# Reading the interface of a minibinder for a FliN-like protein

The target was a bacterial protein containing a flagellar motor switch FliN-like C-terminal domain.

Target sequence: MTSREDVARAMAFFESCEDISLLHELIGEVAPRARRLIANLLSGGNEDAIPPPASIRSARAAASRDEAIRTLRQVDDFALLQVLARCIGQRIEAIEIAASADFPEGVRVTVPGPAGRVSGAVEATGTVLCVRLDNGETWEGPPSSARLETAP

Starting minibinder, 80 residues: SVKDLLREALRDFDEAEALIEAQGNPRALKEVLLLFLDALAVVETSGDEEEKARALRDFIEAMKRELPILRERERERRAR

Predicted complex (target, then binder):
Amino acid sequence: MTSREDVARAMAFFESCEDISLLHELIGEVAPRARRLIANLLSGGNEDAIPPPASIRSARAAASRDEAIRTLRQVDDFALLQVLARCIGQRIEAIEIAASADFPEGVRVTVPGPAGRVSGAVEATGTVLCVRLDNGETWEGPPSSARLETAP
Amino acid sequence: SVKDLLREALRDFDEAEALIEAQGNPRALKEVLLLFLDALAVVETSGDEEEKARALRDFIEAMKRELPILRERERERRAR
């Protein structure tokens, strides 16, 4: 059903995807599926039945958004699912690393709060951003959730 | 055994995944999934049974640190 070429084209899409909300949504779909596949493998045999990770390079031409999502949702081979899941997760990490460059220590930012966005100053930068909020509390979260505080 | 460690790791992953999804934290789910996949890659590619066991134990130890935090957050969430 799902070919290695389909997976390679989906990888190319995910490696350049900038929609981090989509990538997180897709990780949320992968985790329970991976769990079920592993549980099924263990119920039917020993560890020797677990397929090795697939060795697949991303394609030169990317799948469309809809094609990549369809490929991910249709793959039922754990080795292929693992390749796609790692690709998506690594892309999320790359986006957060790149986003962190905008938020050095001391920079004023807004971050999500329970009643809307709240202001603070960055205390530590990384794939997890630490912000001292103006109310004295500390916020920890991804740099992609932060925005530079700007005067209108 | 490696098989027993894998079953333990899967139980820990199952619990962590369920708690994180209930709490609506997809970034934490990504991190736990990637840690589990790292251990699984070692299990599937290594020729050394001790290396496989070490990778699974490392995941299990990480979950020993994270699961209590997730459980406490879940108790607080339900208390509302």

The site was mostly helical, with nonpolar target residues such as I27, A31, I38, L42 and F78 alongside the charged R35 and R86. The binder met it with helices 1 and 2. Every structure and binding outcome here was computed, not measured. Each trial was compared with the parent, meaning the best design up to that point.

## The start of helix 1

In trial 1, with L6I included, the binder was predicted to outbind the parent by a wide margin. Leucine at this position had rested against target L42, and isoleucine reached L41 as well. Branching closer to the backbone may have suited these nonpolar neighbors, although contacts also shifted elsewhere, and the local difference was small for so large an effect. L6I was carried forward.

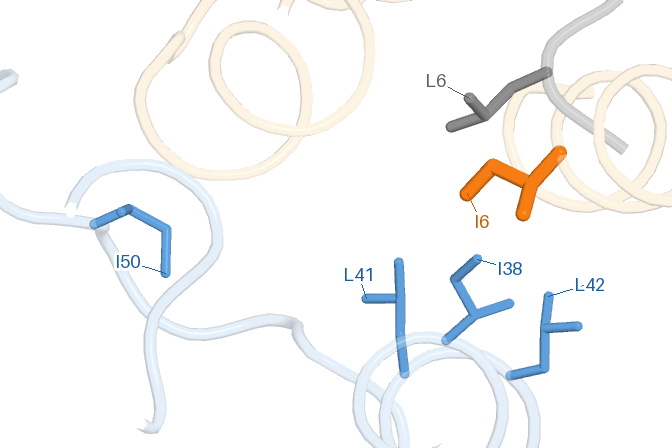
L6I beside target I38, L41, L42 and I50, with the old side chain gray, the new one orange and target residues blue. Throughout, dashed lines are the polar contacts of just the one model drawn; the text goes by what most predictions agree on, which may be fewer bonds.

Trial 2 made the change K3H, which, according to the model, likely had no effect on binding. The binder's lysine had touched target L42 and hydrogen-bonded to its backbone. Histidine stayed against L42 without that bond, suggesting that the bond contributed little. The parent kept K3.

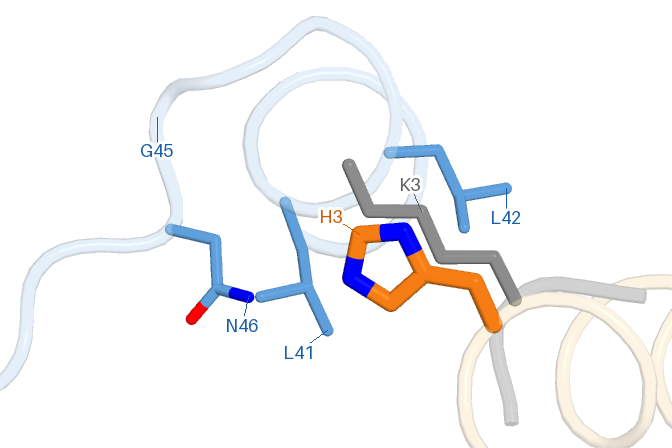
K3H with target L41, L42, G45 and N46.

## Helix 2 against target I38 and F78

E44Y, applied in trial 3, yielded a far looser binder in the prediction. The binder's glutamate had lain against target I50, D77 and F78 and hydrogen-bonded to the backbone of F78 and A79. Tyrosine touched target L41, I50 and F78 and bonded instead to the backbone of target L37. A carboxylate is well suited to accepting bonds from backbone amides, and losing that arrangement probably outweighed any relief from the like charge of D77.

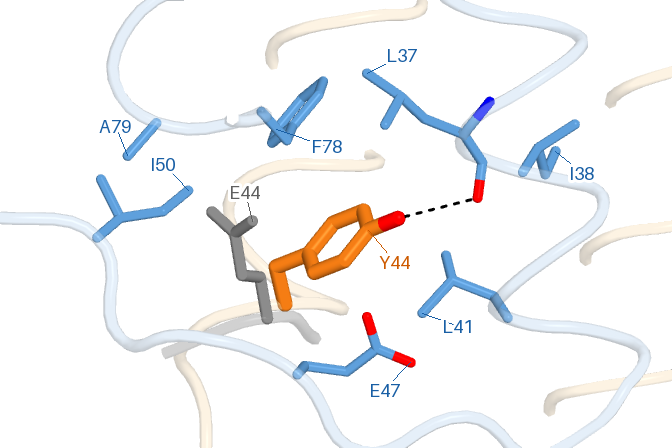
E44Y among target L37, L41, I50, F78 and A79.

Once R7I+L37T+L40M was introduced in trial 4, predicted binding became much weaker. On helix 1, R7 had leaned on target L42, which isoleucine only grazed. Binder L37 had sat against target L81 and Q82, whereas the shorter threonine just brushed V30 and Q82. Methionine at 40 preserved leucine's contacts with target I38 and F78. Thinner packing is a plausible cause, but no single change could be blamed.

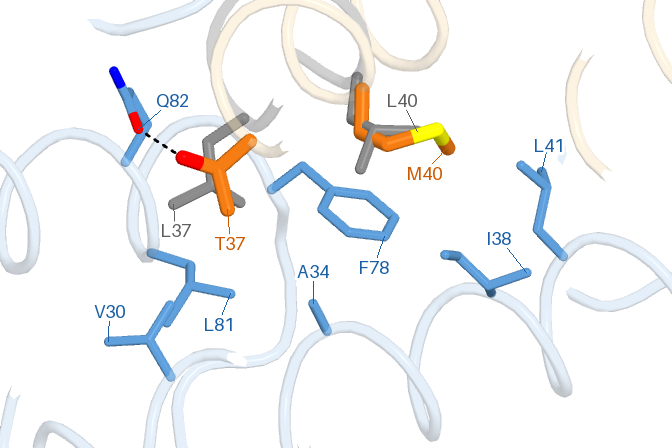
L37T and L40M with target V30, I38, F78, L81 and Q82.

With F36M in place, the binder in trial 5 was expected to underperform the parent. Both side chains touched target I38, so the contacts alone did not explain the drop. Perhaps a broad, rigid ring supported that patch better than a flexible methionine could. F36 stayed.

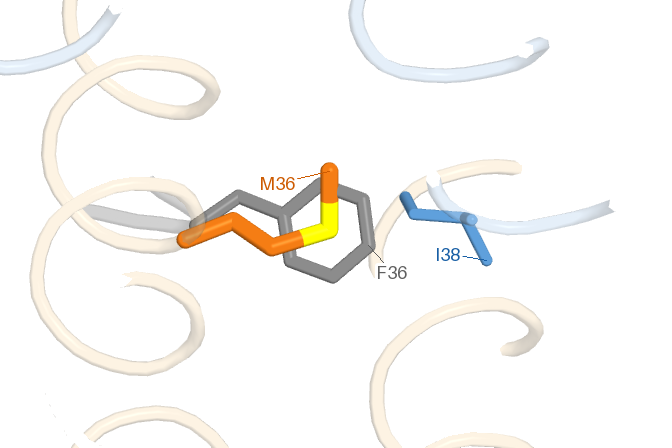
F36M next to target I38.

## Target R35 and the neighboring nonpolar patch

Trial 6 tried D14N, and the model indicated that binding was likely unchanged. On helix 1, aspartate had formed a salt bridge with target R35, and asparagine replaced it with a hydrogen bond. Binder F13 also lost touch with R35. A neutral polar partner seemed sufficient for this arginine, but the change was not adopted.

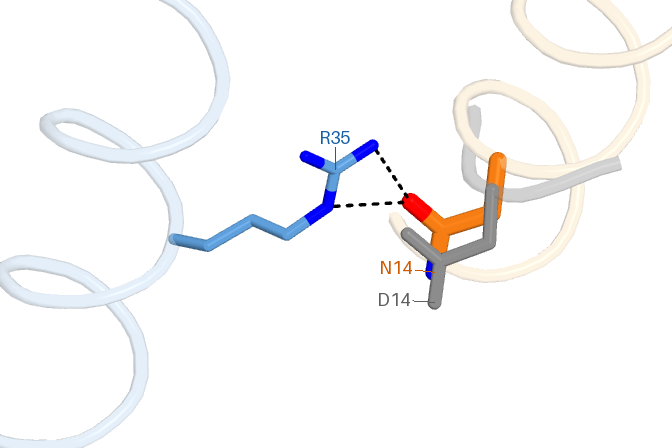
D14N facing target R35.

In trial 7, I6L+A41V yielded a binder predicted to be tighter. Back at position 6, leucine retained target L41 and L42 and added I38. On helix 2, alanine at 41 had touched only target A79, while valine also reached F78 and Q82, plausibly filling spare room.

This became the parent, and it differed from the start only by A41V. That argues for the valine, and shows that the predicted advantage over the start did not require I6. It does not settle whether leucine or isoleucine goes better with V41.

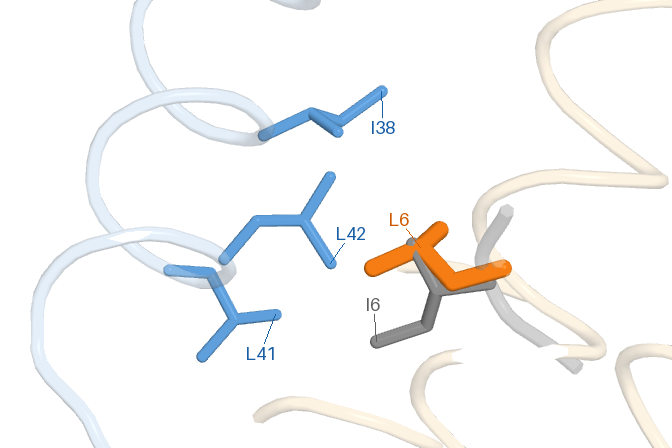
I6L with target I38, L41 and L42.

Once L40W was introduced in trial 8, the modelled binder became far weaker. Leucine on helix 2 had nestled against target I38 and F78. The tryptophan variant could not be placed reliably, so its contacts were unknown, though the double ring may simply have been too large for the space.

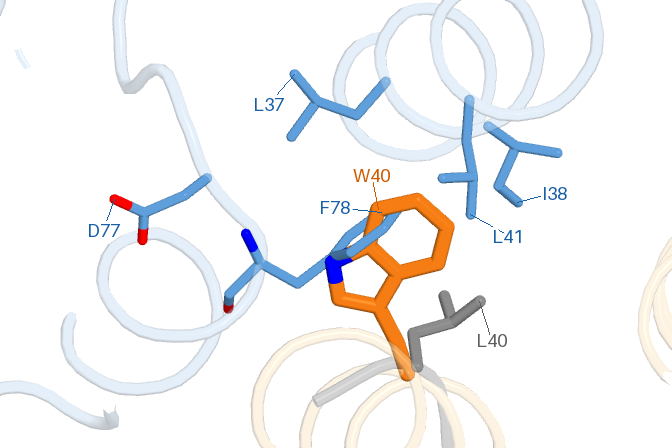
L40W laid onto the parent's pose, with target L37, I38, L41, D77 and F78.

Trial 9 repeated D14N, now alongside V41, and the binder was predicted to track the parent closely. Again the salt bridge to target R35 became a hydrogen bond, and binder F13 lost its contact with that arginine. The charge at 14 thus appeared dispensable in both backgrounds. The parent retained D14.

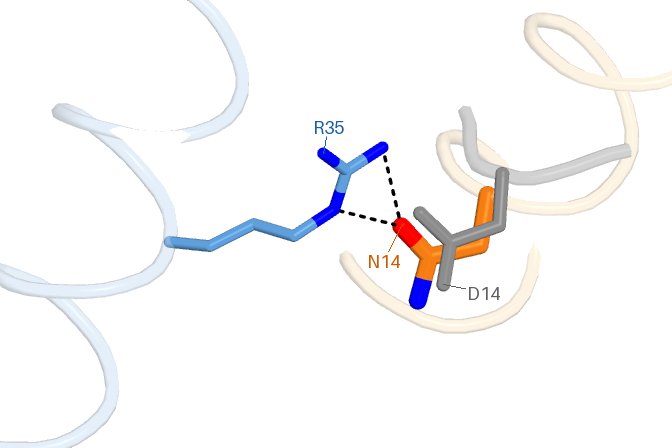
D14N and its target neighbor R35.

## The edge around target H24, I27 and A31

Trial 10 combined E17Y+R27Q+K30I, which by the model's account likely enhanced binding. On helix 1, position 17 exchanged a salt bridge with target R35 for a tyrosine lying against A31. On helix 2, R27 had hydrogen-bonded to target T127 and touched V128, while glutamine found no lasting partner. Isoleucine at 30 kept lysine's contact with target I27 but gave up its salt bridge to E93.

Covering the small A31 and the aliphatic I27 with nonpolar surface may have been worth more than the polar links, which compete with water. The individual contributions were not separated, and all three changes were carried forward.

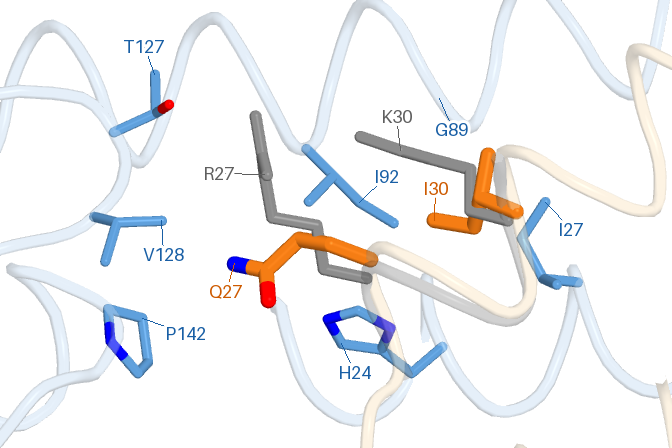
K30I and R27Q with target I27, G89, I92, T127 and V128.

P26N, applied in trial 11, gave a binder computed to be about equivalent to the parent. Proline and asparagine both touched target H24 from the start of helix 2. Both are common near the beginning of a helix, which may explain the tolerance. P26 stayed.

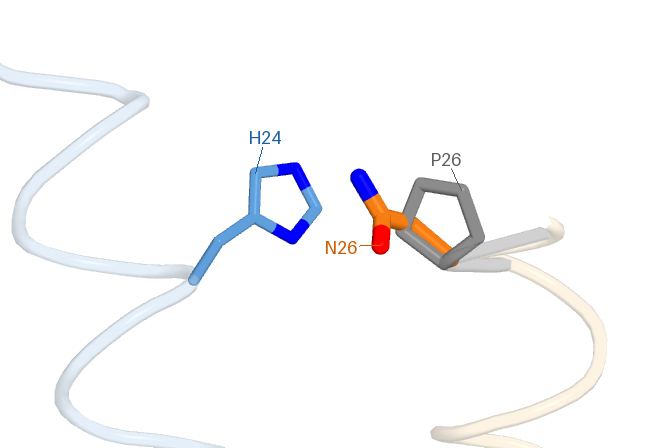
P26N beside target H24.

After I30N+L40V went in for trial 12, the binder became weaker in the prediction. Asparagine at 30 still met target I27, but offered a polar amide to a hydrocarbon side chain. Valine at 40 held on to target F78 while losing leucine's reach to I38, and binder L37 slipped off target L81. Either change could have been responsible.

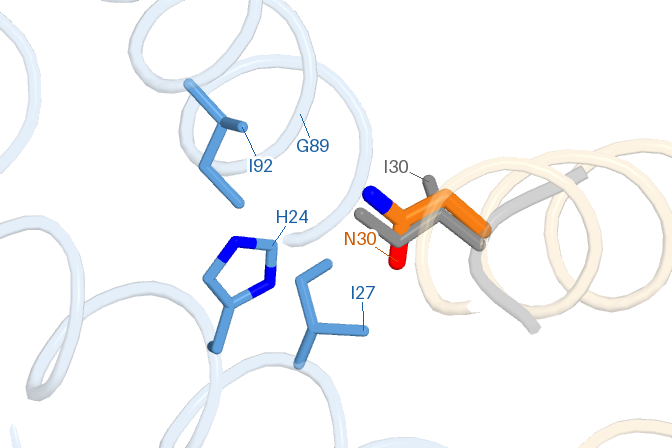
I30N with target H24, I27, G89 and I92.

## Helix 2 around target Q82

Carrying F36L+V41M+E44Q, the binder in trial 13 was predicted to fall far short of the parent. Leucine at 36 touched target I38, as phenylalanine had. Position 41 kept target Q82 but moved from F78 to A79. Glutamine at 44 retained only its packing against target F78, losing I50, D77 and the backbone hydrogen bonds. That loss echoed E44Y, although the accompanying changes may have shared the cost.

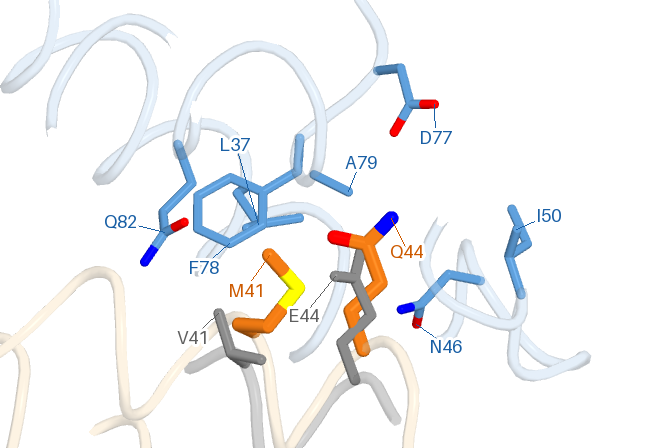
E44Q and V41M with target I50, D77, F78, A79 and Q82.

For L37Y in trial 14, the model pointed to sharply diminished binding. Leucine had fitted against target L81 and Q82. Tyrosine touched target I50, F78 and Q82 and hydrogen-bonded to the backbone of P51. The whole binder shifted, with its K3 leaving target L42 and its L6 leaving target I38 and L41. The larger ring apparently found its new partners at the expense of helix 1.

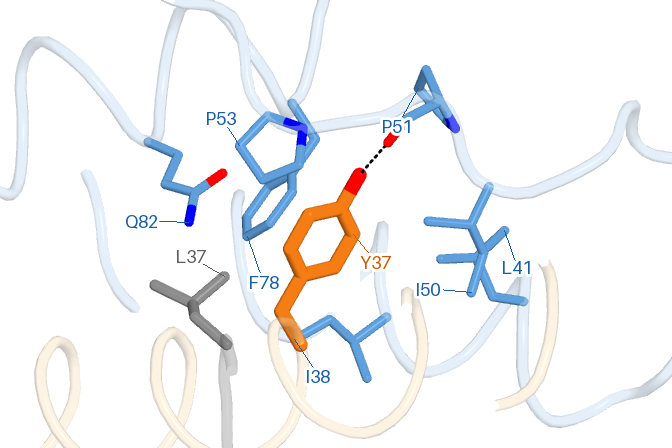
L37Y among target I50, P51, P53, F78 and Q82.

## Along helix 1 and across to position 30

In trial 15, L10A+Y17F+I30V produced a looser predicted binder. Binder L10 had rested on target I38, which alanine scarcely reached. Phenylalanine at 17 preserved the contact with target A31, and valine at 30 kept target I27 and added G89. Uncovering I38 is a reasonable explanation, but it was not tested alone, and binder L33 also moved from target A31 to I27.

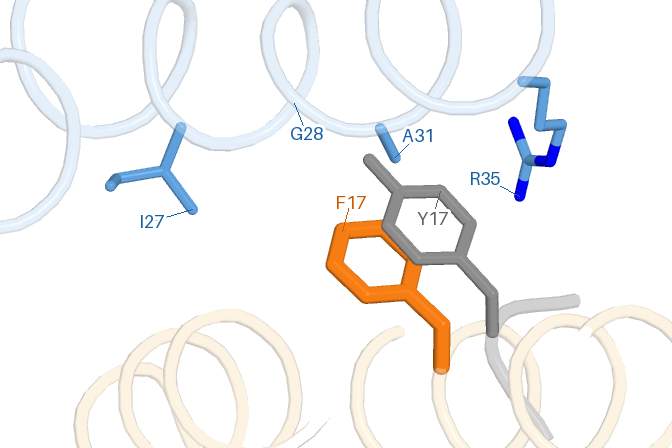
Y17F with target I27, G28, A31 and R35.

Once E21K was introduced in trial 16, the modelled binder became neither tighter nor weaker. Neither side chain at this helix 1 position made lasting contact with the target, which probably explains why reversing the charge mattered so little. Contacts gained elsewhere, including a salt bridge from binder K3 to target E47, brought no clear benefit, and the parent stood.

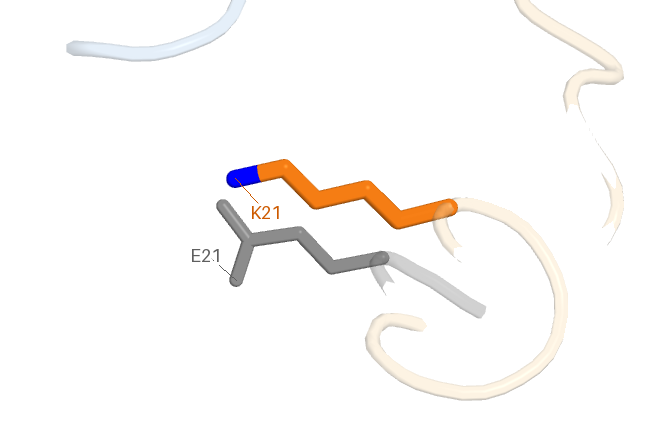
E21K, with no target residue near enough to draw.

## What this target wants from a binder

The best design came from trial 10 and differed from the start by E17Y+R27Q+K30I+A41V. It was predicted to bind far better than the start, with a confidently modelled interface.

Final sequence: SVKDLLREALRDFDEAYALIEAQGNPQALIEVLLLFLDALVVVETSGDEEEKARALRDFIEAMKRELPILRERERERRAR

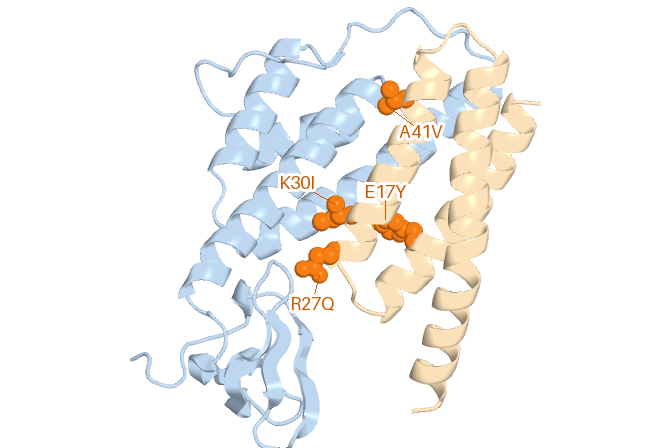
The final complex, with the target pale blue, the binder pale orange and side chains that differ from the start as orange spheres.

The predictions favor a nonpolar face of carefully sized side chains. Binder L6, L10, F36 and L40 covered target I38, while binder L37, L40 and V41 covered the stretch from target F78 to Q82. The preferred choices are leucine or isoleucine at 6, phenylalanine at 36, leucine at 37 and 40, and valine at 41. Leucine at 10, an aromatic ring at 17 and isoleucine at 30 also look favorable, though only from combined changes.

Among polar residues, the predictions most clearly favor glutamate at 44, bonded to the backbone of target F78 and A79. Binder D38 paired with target R86 but was never varied. Positions 3, 14, 21 and 26 tolerated the alternatives tried.

The changes to avoid, on these predictions, are bulky rings at 37 or 40, methionine at 36, replacements at 44 that forfeit its backbone bonds and, more tentatively, shorter side chains at 10, 37 or 40.